# Side-chain swaps in an antibody Fv directed at a DUF4406 protein

The target was a DUF4406 domain-containing protein from Bacteroidales, possibly a single domain of it, with the sequence: MRVYISGKITGLPFDEVENNFNAAQMRLEEEGFAVVNPLDNGMPPGGKWIEHMKADIKLLMECDTIYLLNNWKHSEGAIIERYLAISLGYDVIEQIK

The starting binder was an antibody Fv with the sequences: VH: QVQLVQSGAEVKKPGSSVKVSCKASGGIFRLAAISWVRQAPGQGLEWMGWIIVIYGTTNYAQKFQGRVIITADESSNTAYMELNSLKSEDTAVYYCAKMLIFSDYYYGKMYGGAMYIWGQGTMVTVSS VL: DIVLTQTPLSLPVSLGDQASISCRSSQSLLSSNGSNYLHWYLQKPGQSPKLLIYKASNRASGVPDRFSGSGSGTDFTLKISRVEAEDLGVYFCSQSSENGRITFGAGTKLELK

This is the structural model for those sequences.
């Protein structure tokens, strides 16, 4: 299974963002999942939100499962990604609080 | 289960080259960053370089600049480390490792990473 | 360029002891984004290294909570609240600073008295 990690990036201290996504990646990989972490989306340094969002959607399209971080409801990007994933019939896993 | 499996032990003569392979399974190789670290017998860890597979972007330790070539082959999910002009001091166990990549998502700084999945190591012995 | 100095180089303990290992950096590892890019590894005899702590204080997946990391800038500490037999081996600190090459400390051997 290929799992896309979805959660809040904009509006958080970047240290917290790194911790949230990388902790999820390590745990999911330990459980045997192939993981796509959008923090490693291959975009050059900098750039507009829309360009990062487009790159992230391309990565999402390569997956069959979405993993929702606890803060997904407070992220415009994660809400879009979840809606797209559900519409495409992905499996949905929510982070345990 | 992400795993890194390395090629077998090698015995080399001074002045020759060695190419160690690192085959990844259980992950998405093209998105990986792979680091190479060596350890001489009874000694500490020495970082050699890394590659970000999707871009082919490399960073080498200054000590190895000009002697080390790190590559990746997406079709075989395999990273390679080639060390040229071998000396007896290059006798070591060579490890590959998958890194957590630390970068500033929006503001464009790239950091190195923490190595969280390690291969089993490849002993390279350089003797005359 | 960045030199990491570990102390002590050898740390004899009894099982159940608390252990503390220091890593001092020649330059600040505090990045402009607020992270300290200092990591800790354990290498048990005959094994590959294993990541314990990343970014000074974050435990890697599967690492017991008896391990904790602390510090900022140039001074960092790894603590083990109650040493178990499986914790014996060599501990390395490592840095991965901004645009920097990765370096390791010389190691601290945690061993039985």
């Amino acid at each position: 299974m290929r799992v896309y990690i979805s959660g809040k990036i904009t509006g958080l201290p970047f240290d917290e963002v790194e911790n949230n996504f990388n902790a999820a990646q390590m745990r999911l990989e330990e459980e045997g999942f192939a993981v796509v972490n959008p923090l490693d989306n291959g975009m050059p340094p900098g750039g507009k939100w829309i360009e990062h969002m487009k790159a992230d959607i391309k990565l999402l399209m390569e997956c069959d499962t979405i993993y929702l971080l606890n803060n997904w409801k407070h992220s415009e990007g994660a809400i879009i990604e979840r809606y797209l994933a559900i519409s495409l019939g992905y499996d949905v896993i929510e982070q345990i609080k | 289960q992400v795993q890194l499996v390395q090629s077998g032990a090698e015995v080399k003569k001074p002045g020759s080259s060695v190419k160690v392979s690192c085959k990844a399974s259980g992950g998405i190789f093209r998105l990986a960053a792979i680091s190479w670290v060596r350890q001489a017998p009874g000694q500490g860890l020495e970082w050699m370089g890394w590659i970000i597979v999707i871009y082919g972007t490399t960073n080498y330790a200054q000590k190895f600049q000009g002697r080390v070539i790190i590559t990746a082959d997406e079709s075989s999910n395999t990273a390679y480390m080639e060390l040229n002009s071998l000396k007896s001091e290059d006798t070591a166990v060579y490890y590959c490792a998958k890194m957590l990549i630390f970068s500033d998502y929006y503001y464009g700084k790239m950091y190195g990473g923490a190595m969280y999945i390690w291969g089993q190591g490849t002993m390279v012995t350089v003797s005359s | 360029d960045i030199v990491l100095t570990q102390t002590p180089l050898s740390l004899p303990v009894s099982l159940g002891d608390q252990a503390s290992i220091s890593c001092r950096s020649s330059q600040s590892l505090l990045s402009s984004n607020g992270s300290n890019y200092l990591h800790w590894y354990l290498q048990k005899p005959g094994q590959s290294p294993k990541l314990l702590i990343y970014k000074a204080s974050n435990r890697a997946s599967g690492v017991p909570d008896r391990f904790s990391g602390s510090g900022s800038g140039t001074d960092f500490t790894l603590k083990i609240s109650r040493v178990e037999a499986e914790d014996l081996g060599v501990y390395f600190c490592s840095q991965s600073s901004e645009n920097g090459r990765i370096t390791f400390g010389a190691g601290t051997k945690l061993e039985l008295k």

Heavy-chain residues carry the prefix H:, light-chain residues carry L:, and target residues have no prefix. Numbering runs sequentially along each chain and follows no antibody scheme. All structures and binding effects described here, however plausible, were computed rather than measured.

The site centred on a helical stretch from Phe14 to Glu30, bearing the acidic residues Asp15, Glu18, Glu29 and Glu30 alongside Asn19 and Met26. In the starting model, the light chain met this stretch mainly through polar side chains. CDR-H3 also lay against it and reached on to Ile9, Thr10, the loop around Asp40, and the helix holding His52 and Asp56. CDR-H1 contacted the strand residues Arg2, Ala34 and Val36, as well as Glu62.

Each mutant was made from the best design so far and compared with it.

## 1. H:L31H

The binder was changed by H:L31H, and the predicted consequence was enhanced binding. In CDR-H1, H:Leu31 had packed against Val36. Histidine gave up that contact and formed a hydrogen bond to Glu62. An imidazole ring is about as bulky as leucine but can donate a hydrogen bond to a carboxylate, which probably suited this border between nonpolar and acidic surface. The swap was carried forward.

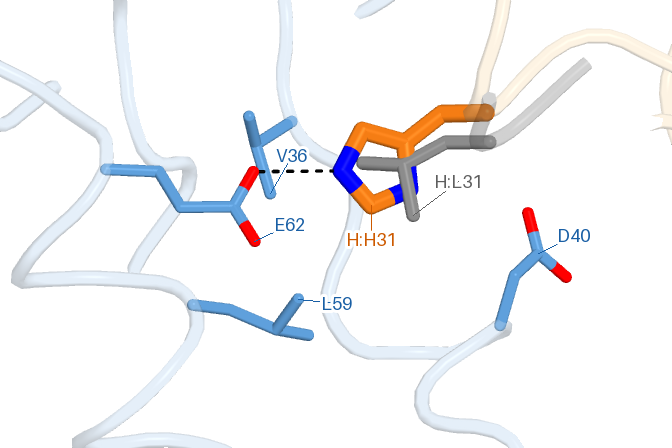
H:L31H beside Val36, Asp40, Leu59 and Glu62, with the old side chain in gray, the new one in orange and target residues in blue. In every panel, a dashed line is a polar contact in that particular model; the text counts only contacts that most of the models share.

## 2. H:I54R

When H:I54R was made, predicted binding stayed put. H:Ile54, in CDR-H2, had no consistent contact with the target, and arginine only grazed Asp40, Asn41 and Leu59. Although a positive charge near Asp40 might seem attractive, no salt bridge formed, and mere proximity apparently added little. Isoleucine was retained.

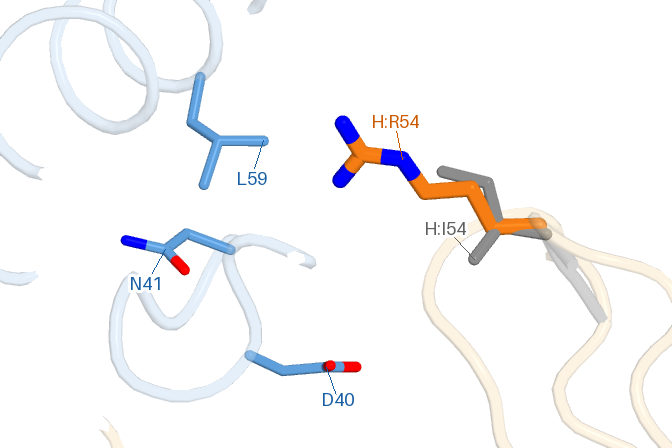
H:I54R with Asp40, Asn41 and Leu59.

## 3. L:S61K

The computed verdict on L:S61K was affinity-reducing. L:Ser61, in CDR-L2, had made a hydrogen bond to Glu30. Lysine lay against both Glu30 and Arg27, bringing its positive charge close to that of the arginine. The likely cost was a lost hydrogen bond compounded by repulsion: even a largely acidic helix can have a basic residue within reach of a long side chain. Serine was kept.

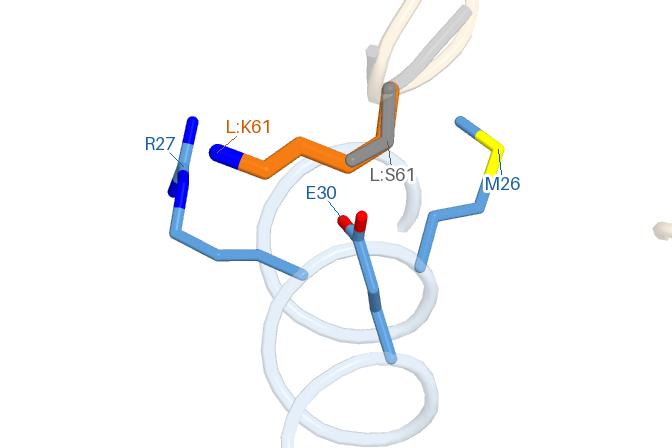
L:S61K with Met26, Arg27 and Glu30.

## 4. H:R30I

Versus the best design so far, the H:R30I mutant was predicted to be an equally good binder. H:Arg30, in CDR-H1, had formed a salt bridge with Glu62, whereas isoleucine found no stable partner. The bridge therefore seemed to contribute little, perhaps because charged groups pay to shed water on pairing, or because H:His31 already engaged Glu62. With nothing gained, arginine stayed.

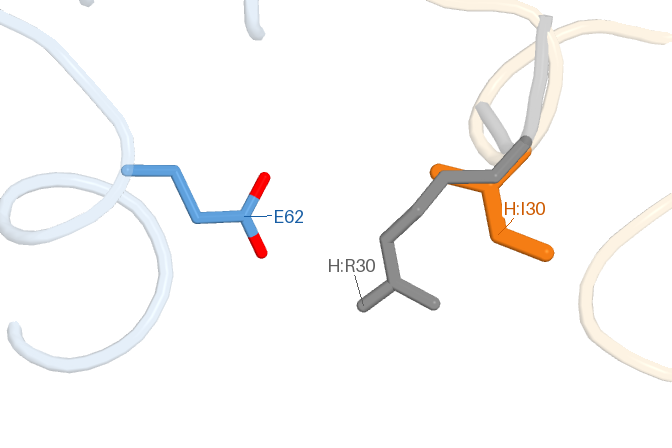
H:R30I with Glu62.

## 5. L:S35D

There was reason to expect that L:S35D would make binding much weaker. L:Ser35, in CDR-L1, had hydrogen-bonded to Asp15, with Glu18 close by. The mutant could not be placed reliably on the target, so its contacts were unknown. A reasonable inference was that replacing a hydroxyl donor with a carboxylate removed the bond and pushed negative charge into an acidic patch. The swap was discarded.

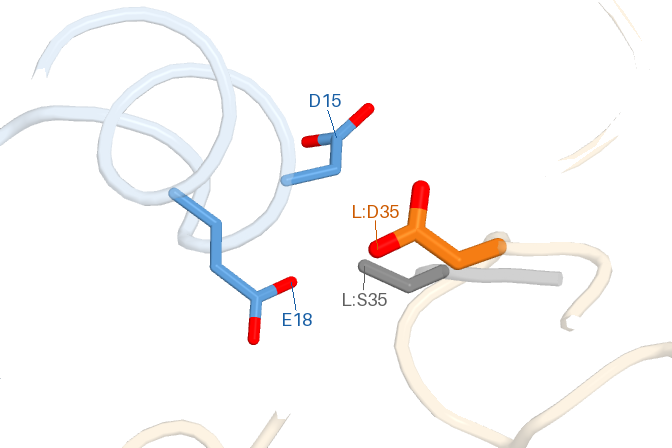
L:S35D with Asp15 and Glu18.

## 6. H:F102H

The H:F102H swap had no net effect on modelled binding. H:Phe102, in CDR-H3, had rested against Glu18, and the smaller histidine only brushed it. Histidine could in principle have donated a hydrogen bond to this glutamate, but none appeared. The position seemed to tolerate either ring, and phenylalanine remained.

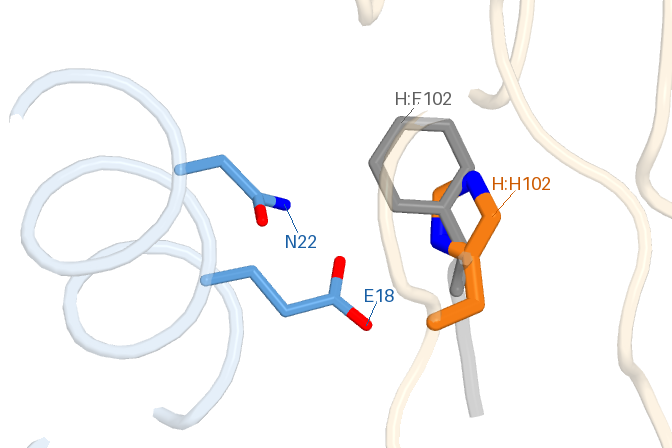
H:F102H with Glu18 and Asn22.

## 7. H:G27R

With H:G27R in place, predicted binding went down. H:Gly27, in CDR-H1, had made only glancing contact with Ala34. Arginine lay against Arg2, setting like charges close together, while H:His31 gained packing on Val36. Repulsion may have contributed in this pose, but so may the loss of glycine, which permits backbone shapes that other residues resist. The mutant was set aside.

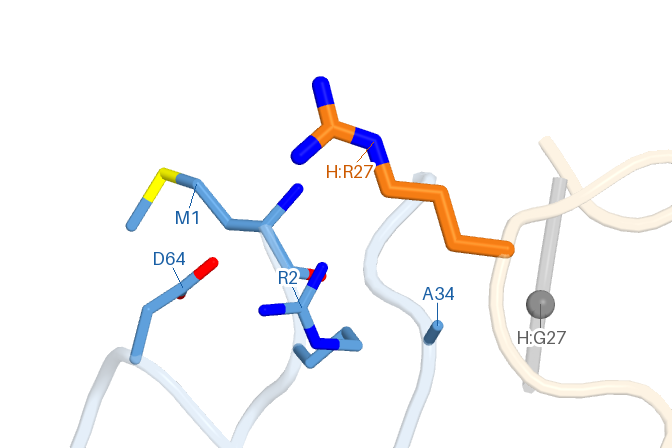
H:G27R with Met1, Arg2, Ala34 and Asp64, the earlier binder superposed on the mutant's pose.

## 8. H:H31S

The prediction classed H:H31S as strongly affinity-reducing. H:His31 had supplied a hydrogen bond to Glu62, and with serine no dependable model of the complex emerged. Serine is polar but probably too short either to reach Glu62, as histidine did, or to cover Val36, as leucine did. Together, these variants suggested that the position needed bulk and benefited further from a donor. Histidine was retained.

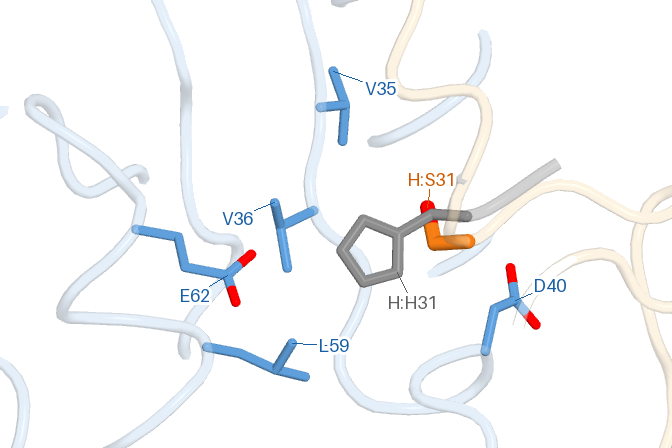
H:H31S with Val35, Val36, Asp40, Leu59 and Glu62.

## 9. H:Y55M

Compared with the best design so far, the H:Y55M mutant was expected to bind about as well. H:Tyr55, in CDR-H2, had leaned on Gly42 in a target loop, and methionine made no lasting contact. Losing the ring's contact at no evident cost suggested that it was peripheral to the interface. Tyrosine stayed in place.

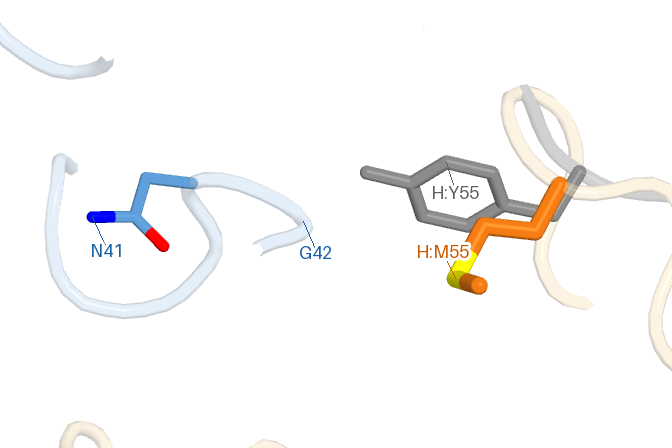
H:Y55M with Asn41 and Gly42.

## 10. L:N58F

The modelling gave reason to expect much weaker binding from L:N58F. L:Asn58, in CDR-L2, had formed a hydrogen bond with Asn19. The mutant yielded no trustworthy binding arrangement, so any explanation rested on chemistry alone. A phenyl ring cannot stand in for an amide's hydrogen bonding, and its size may also have crowded the helix. The swap was rejected.

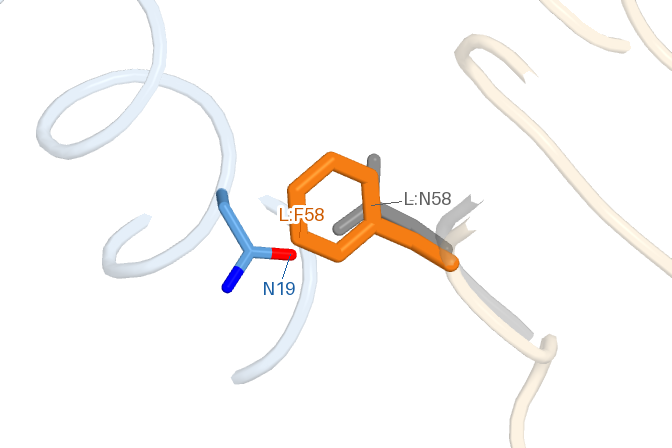
L:N58F with Asn19.

## 11. L:Y54D

The binder was altered by L:Y54D, and impaired binding was predicted to follow. L:Tyr54, a framework residue adjoining CDR-L2, had packed on Met26. Aspartate had no regular target contact, and the binder adopted a different pose. Aromatic rings pair well with methionine, so losing this nonpolar support was a plausible cause, although the changed pose made a purely local explanation uncertain. Tyrosine was kept.

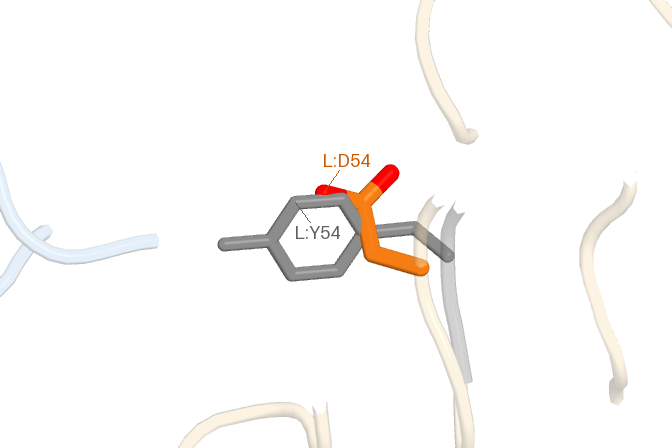
L:Y54D, with the earlier binder superposed on the mutant's pose and no target residue near enough to draw.

## 12. L:N58L

Making L:N58L lowered predicted binding. Leucine packed against Asn19, where L:Asn58 had made a hydrogen bond. Because leucine is close to asparagine in size and shape, this comparison pointed to polarity as the missing property. Both nonpolar replacements were unfavorable, and the extra bulk of phenylalanine may explain its heavier penalty. Asparagine remained.

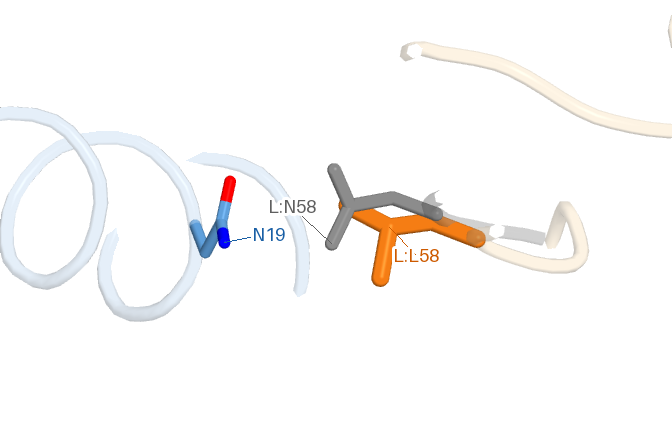
L:N58L with Asn19.

## 13. L:A60L

By calculation, L:A60L was affinity-reducing. L:Ala60, in CDR-L2, had scarcely reached Met26. Leucine packed against it, but the neighboring L:Ser61 lost its hydrogen bond to Glu30. The larger side chain may have shifted the loop, so that a new nonpolar contact came at the expense of a more useful polar one. Alanine was retained.

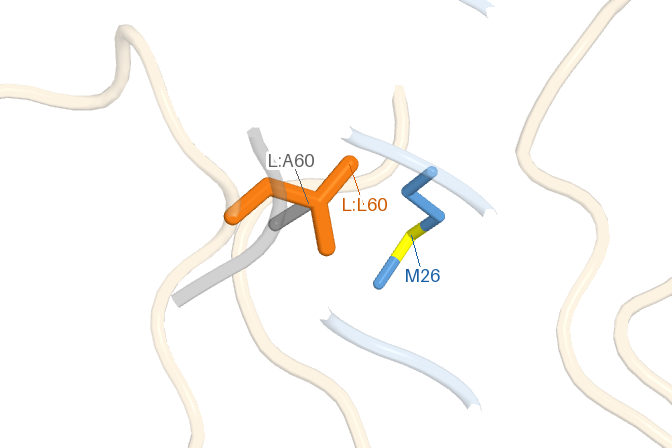
L:A60L with Met26.

## 14. H:S103R

Against the best design so far, the H:S103R mutant was predicted to be the stronger binder. H:Ser103, in CDR-H3, had only skimmed Phe14, Glu18 and Leu39. Arginine extended to the target loop, packing on Gly42 and hydrogen-bonding to the backbone of Met43. Its length and terminal donor groups probably let it use surface that serine could not reach. The swap was carried forward alongside H:L31H.

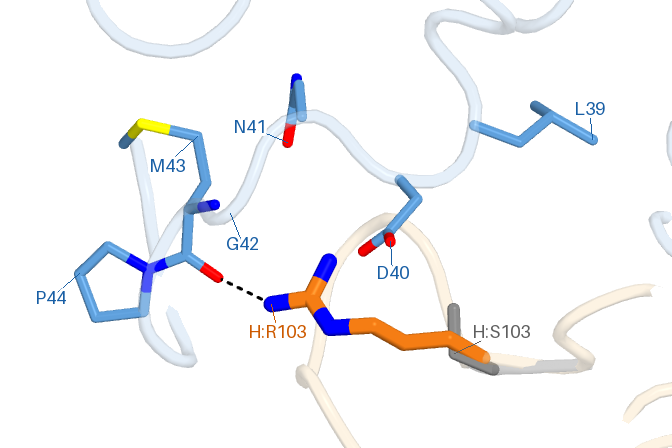
H:S103R with Leu39, Asp40, Asn41, Gly42, Met43 and Pro44.

## 15. H:M110F

There were grounds to expect that H:M110F would make binding stronger. Neither methionine nor phenylalanine at this CDR-H3 position contacted the target consistently, but other contacts changed. H:Phe102 gained packing on Glu18, as did H:Tyr106 on Ile9, and H:Arg103 left Gly42 and the Met43 backbone to lie against Asp40.

No direct contact accounted for the gain. One possibility was that the rigid ring supported the long loop in a shape better matched to the target. The swap joined H:L31H and H:S103R in the best design so far.

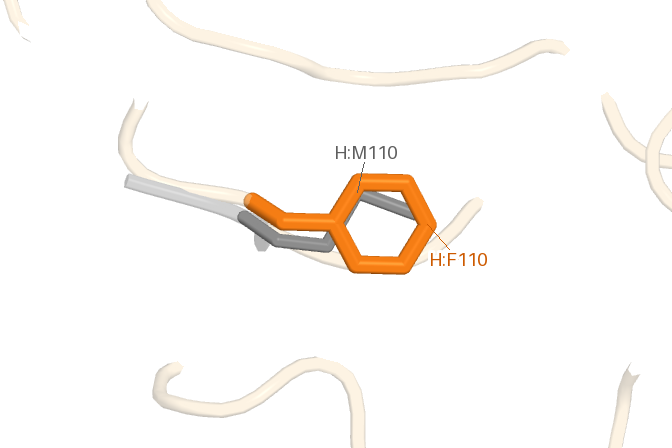
H:M110F, with no target residue near enough to draw.

## 16. L:G34P

The L:G34P swap brought a large impairment in predicted binding. L:Gly34, in CDR-L1, had been in marginal contact with Asp15. Proline packed on Phe14, but L:Asn33 and H:Tyr105 both lost their packing on that residue, and L:Ser35 lost a hydrogen bond to Glu18. Proline restricts the backbone and adds a ring where glycine has no side chain, so it probably reshaped the loop and displaced established contacts. Glycine was kept.

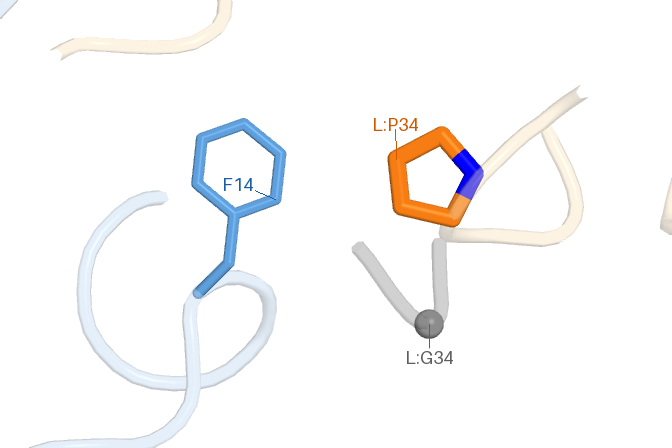
L:G34P with Phe14.

## 17. H:Y106S

When H:Y106S was introduced, computed binding fell sharply. H:Tyr106, in CDR-H3, had packed on Ile9, hydrogen-bonded to Thr10 and made a backbone-to-backbone hydrogen bond with Gly46. Serine preserved only the backbone bond, and H:Arg103 also lost its packing on Asp40. Both residues carry a hydroxyl, but tyrosine's ring evidently provided the nonpolar surface and reach that this site called for. The swap was discarded.

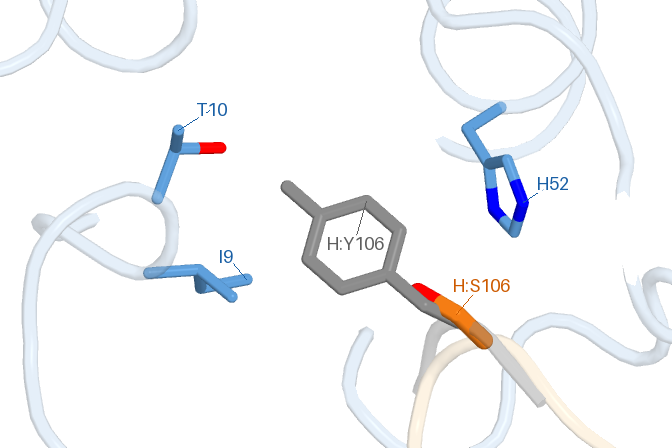
H:Y106S with Ile9, Thr10 and His52.

## 18. H:G27R

Versus the best design so far, which now included H:S103R and H:M110F, the H:G27R mutant was predicted to be the weaker binder. H:Gly27 had lightly touched Ala34, and arginine merely grazed Met1 and Ala34. This time there was no close approach to Arg2, so repulsion could not account for both results at this position. The contacts left the loss unexplained, although a preference for glycine in the CDR-H1 backbone would fit both. Glycine stayed.

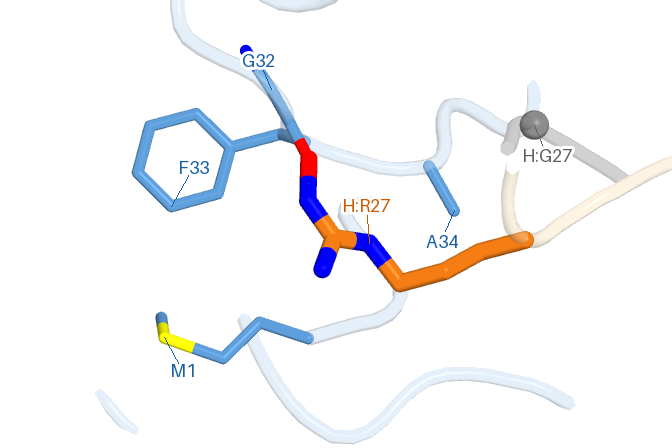
H:G27R with Met1, Gly32, Phe33 and Ala34.

## The resulting design

The best design overall combined H:L31H, H:S103R and H:M110F, and had the sequences: VH: QVQLVQSGAEVKKPGSSVKVSCKASGGIFRHAAISWVRQAPGQGLEWMGWIIVIYGTTNYAQKFQGRVIITADESSNTAYMELNSLKSEDTAVYYCAKMLIFRDYYYGKFYGGAMYIWGQGTMVTVSS VL: DIVLTQTPLSLPVSLGDQASISCRSSQSLLSSNGSNYLHWYLQKPGQSPKLLIYKASNRASGVPDRFSGSGSGTDFTLKISRVEAEDLGVYFCSQSSENGRITFGAGTKLELK

It was predicted to bind far better than the starting Fv, and its interface was modelled with confidence. H:His31 retained its hydrogen bond to Glu62, while H:Arg103 both packed on Asp40 and formed a salt bridge with it.

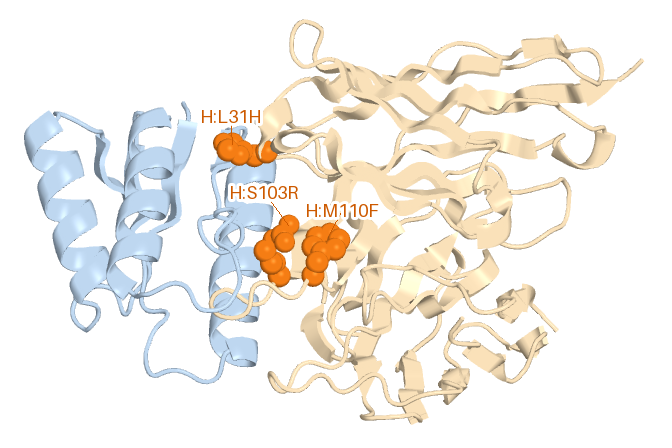
The whole final complex, with the target in pale blue, the binder in pale orange and side chains that differ from the start as orange spheres.

## What the target wants from a binder

Along the acidic helix, the predictions favored compact polar side chains: L:Ser35 facing Asp15 and Glu18, L:Asn58 facing Asn19, and L:Ser61 facing Glu30. L:Tyr37, L:Lys55, H:Lys98 and H:Tyr116 added hydrogen bonds or salt bridges to this helix, though their importance was not tested.

Aromatic rings were favored at H:106, against Ile9 and Thr10, and at L:54, against Met26. The untested H:Tyr105 also packed extensively, including against Phe14, Leu39 and His52. The models preferred a sizeable hydrogen-bond donor at H:31 for Glu62, a long basic side chain at H:103 for the Asp40 loop, and phenylalanine at H:110, apparently as indirect support. Positions H:30, H:54, H:55 and H:102 were indifferent to the swaps tried.

The predictions argued against negative charge beside Asp15 and Glu18, positive charge beside Arg27, and nonpolar groups opposite Asn19. They also disfavored shrinking H:His31, H:Tyr106 or L:Tyr54, placing arginine at H:Gly27, and gaining packing at L:Gly34 or L:Ala60 at the expense of neighboring contacts.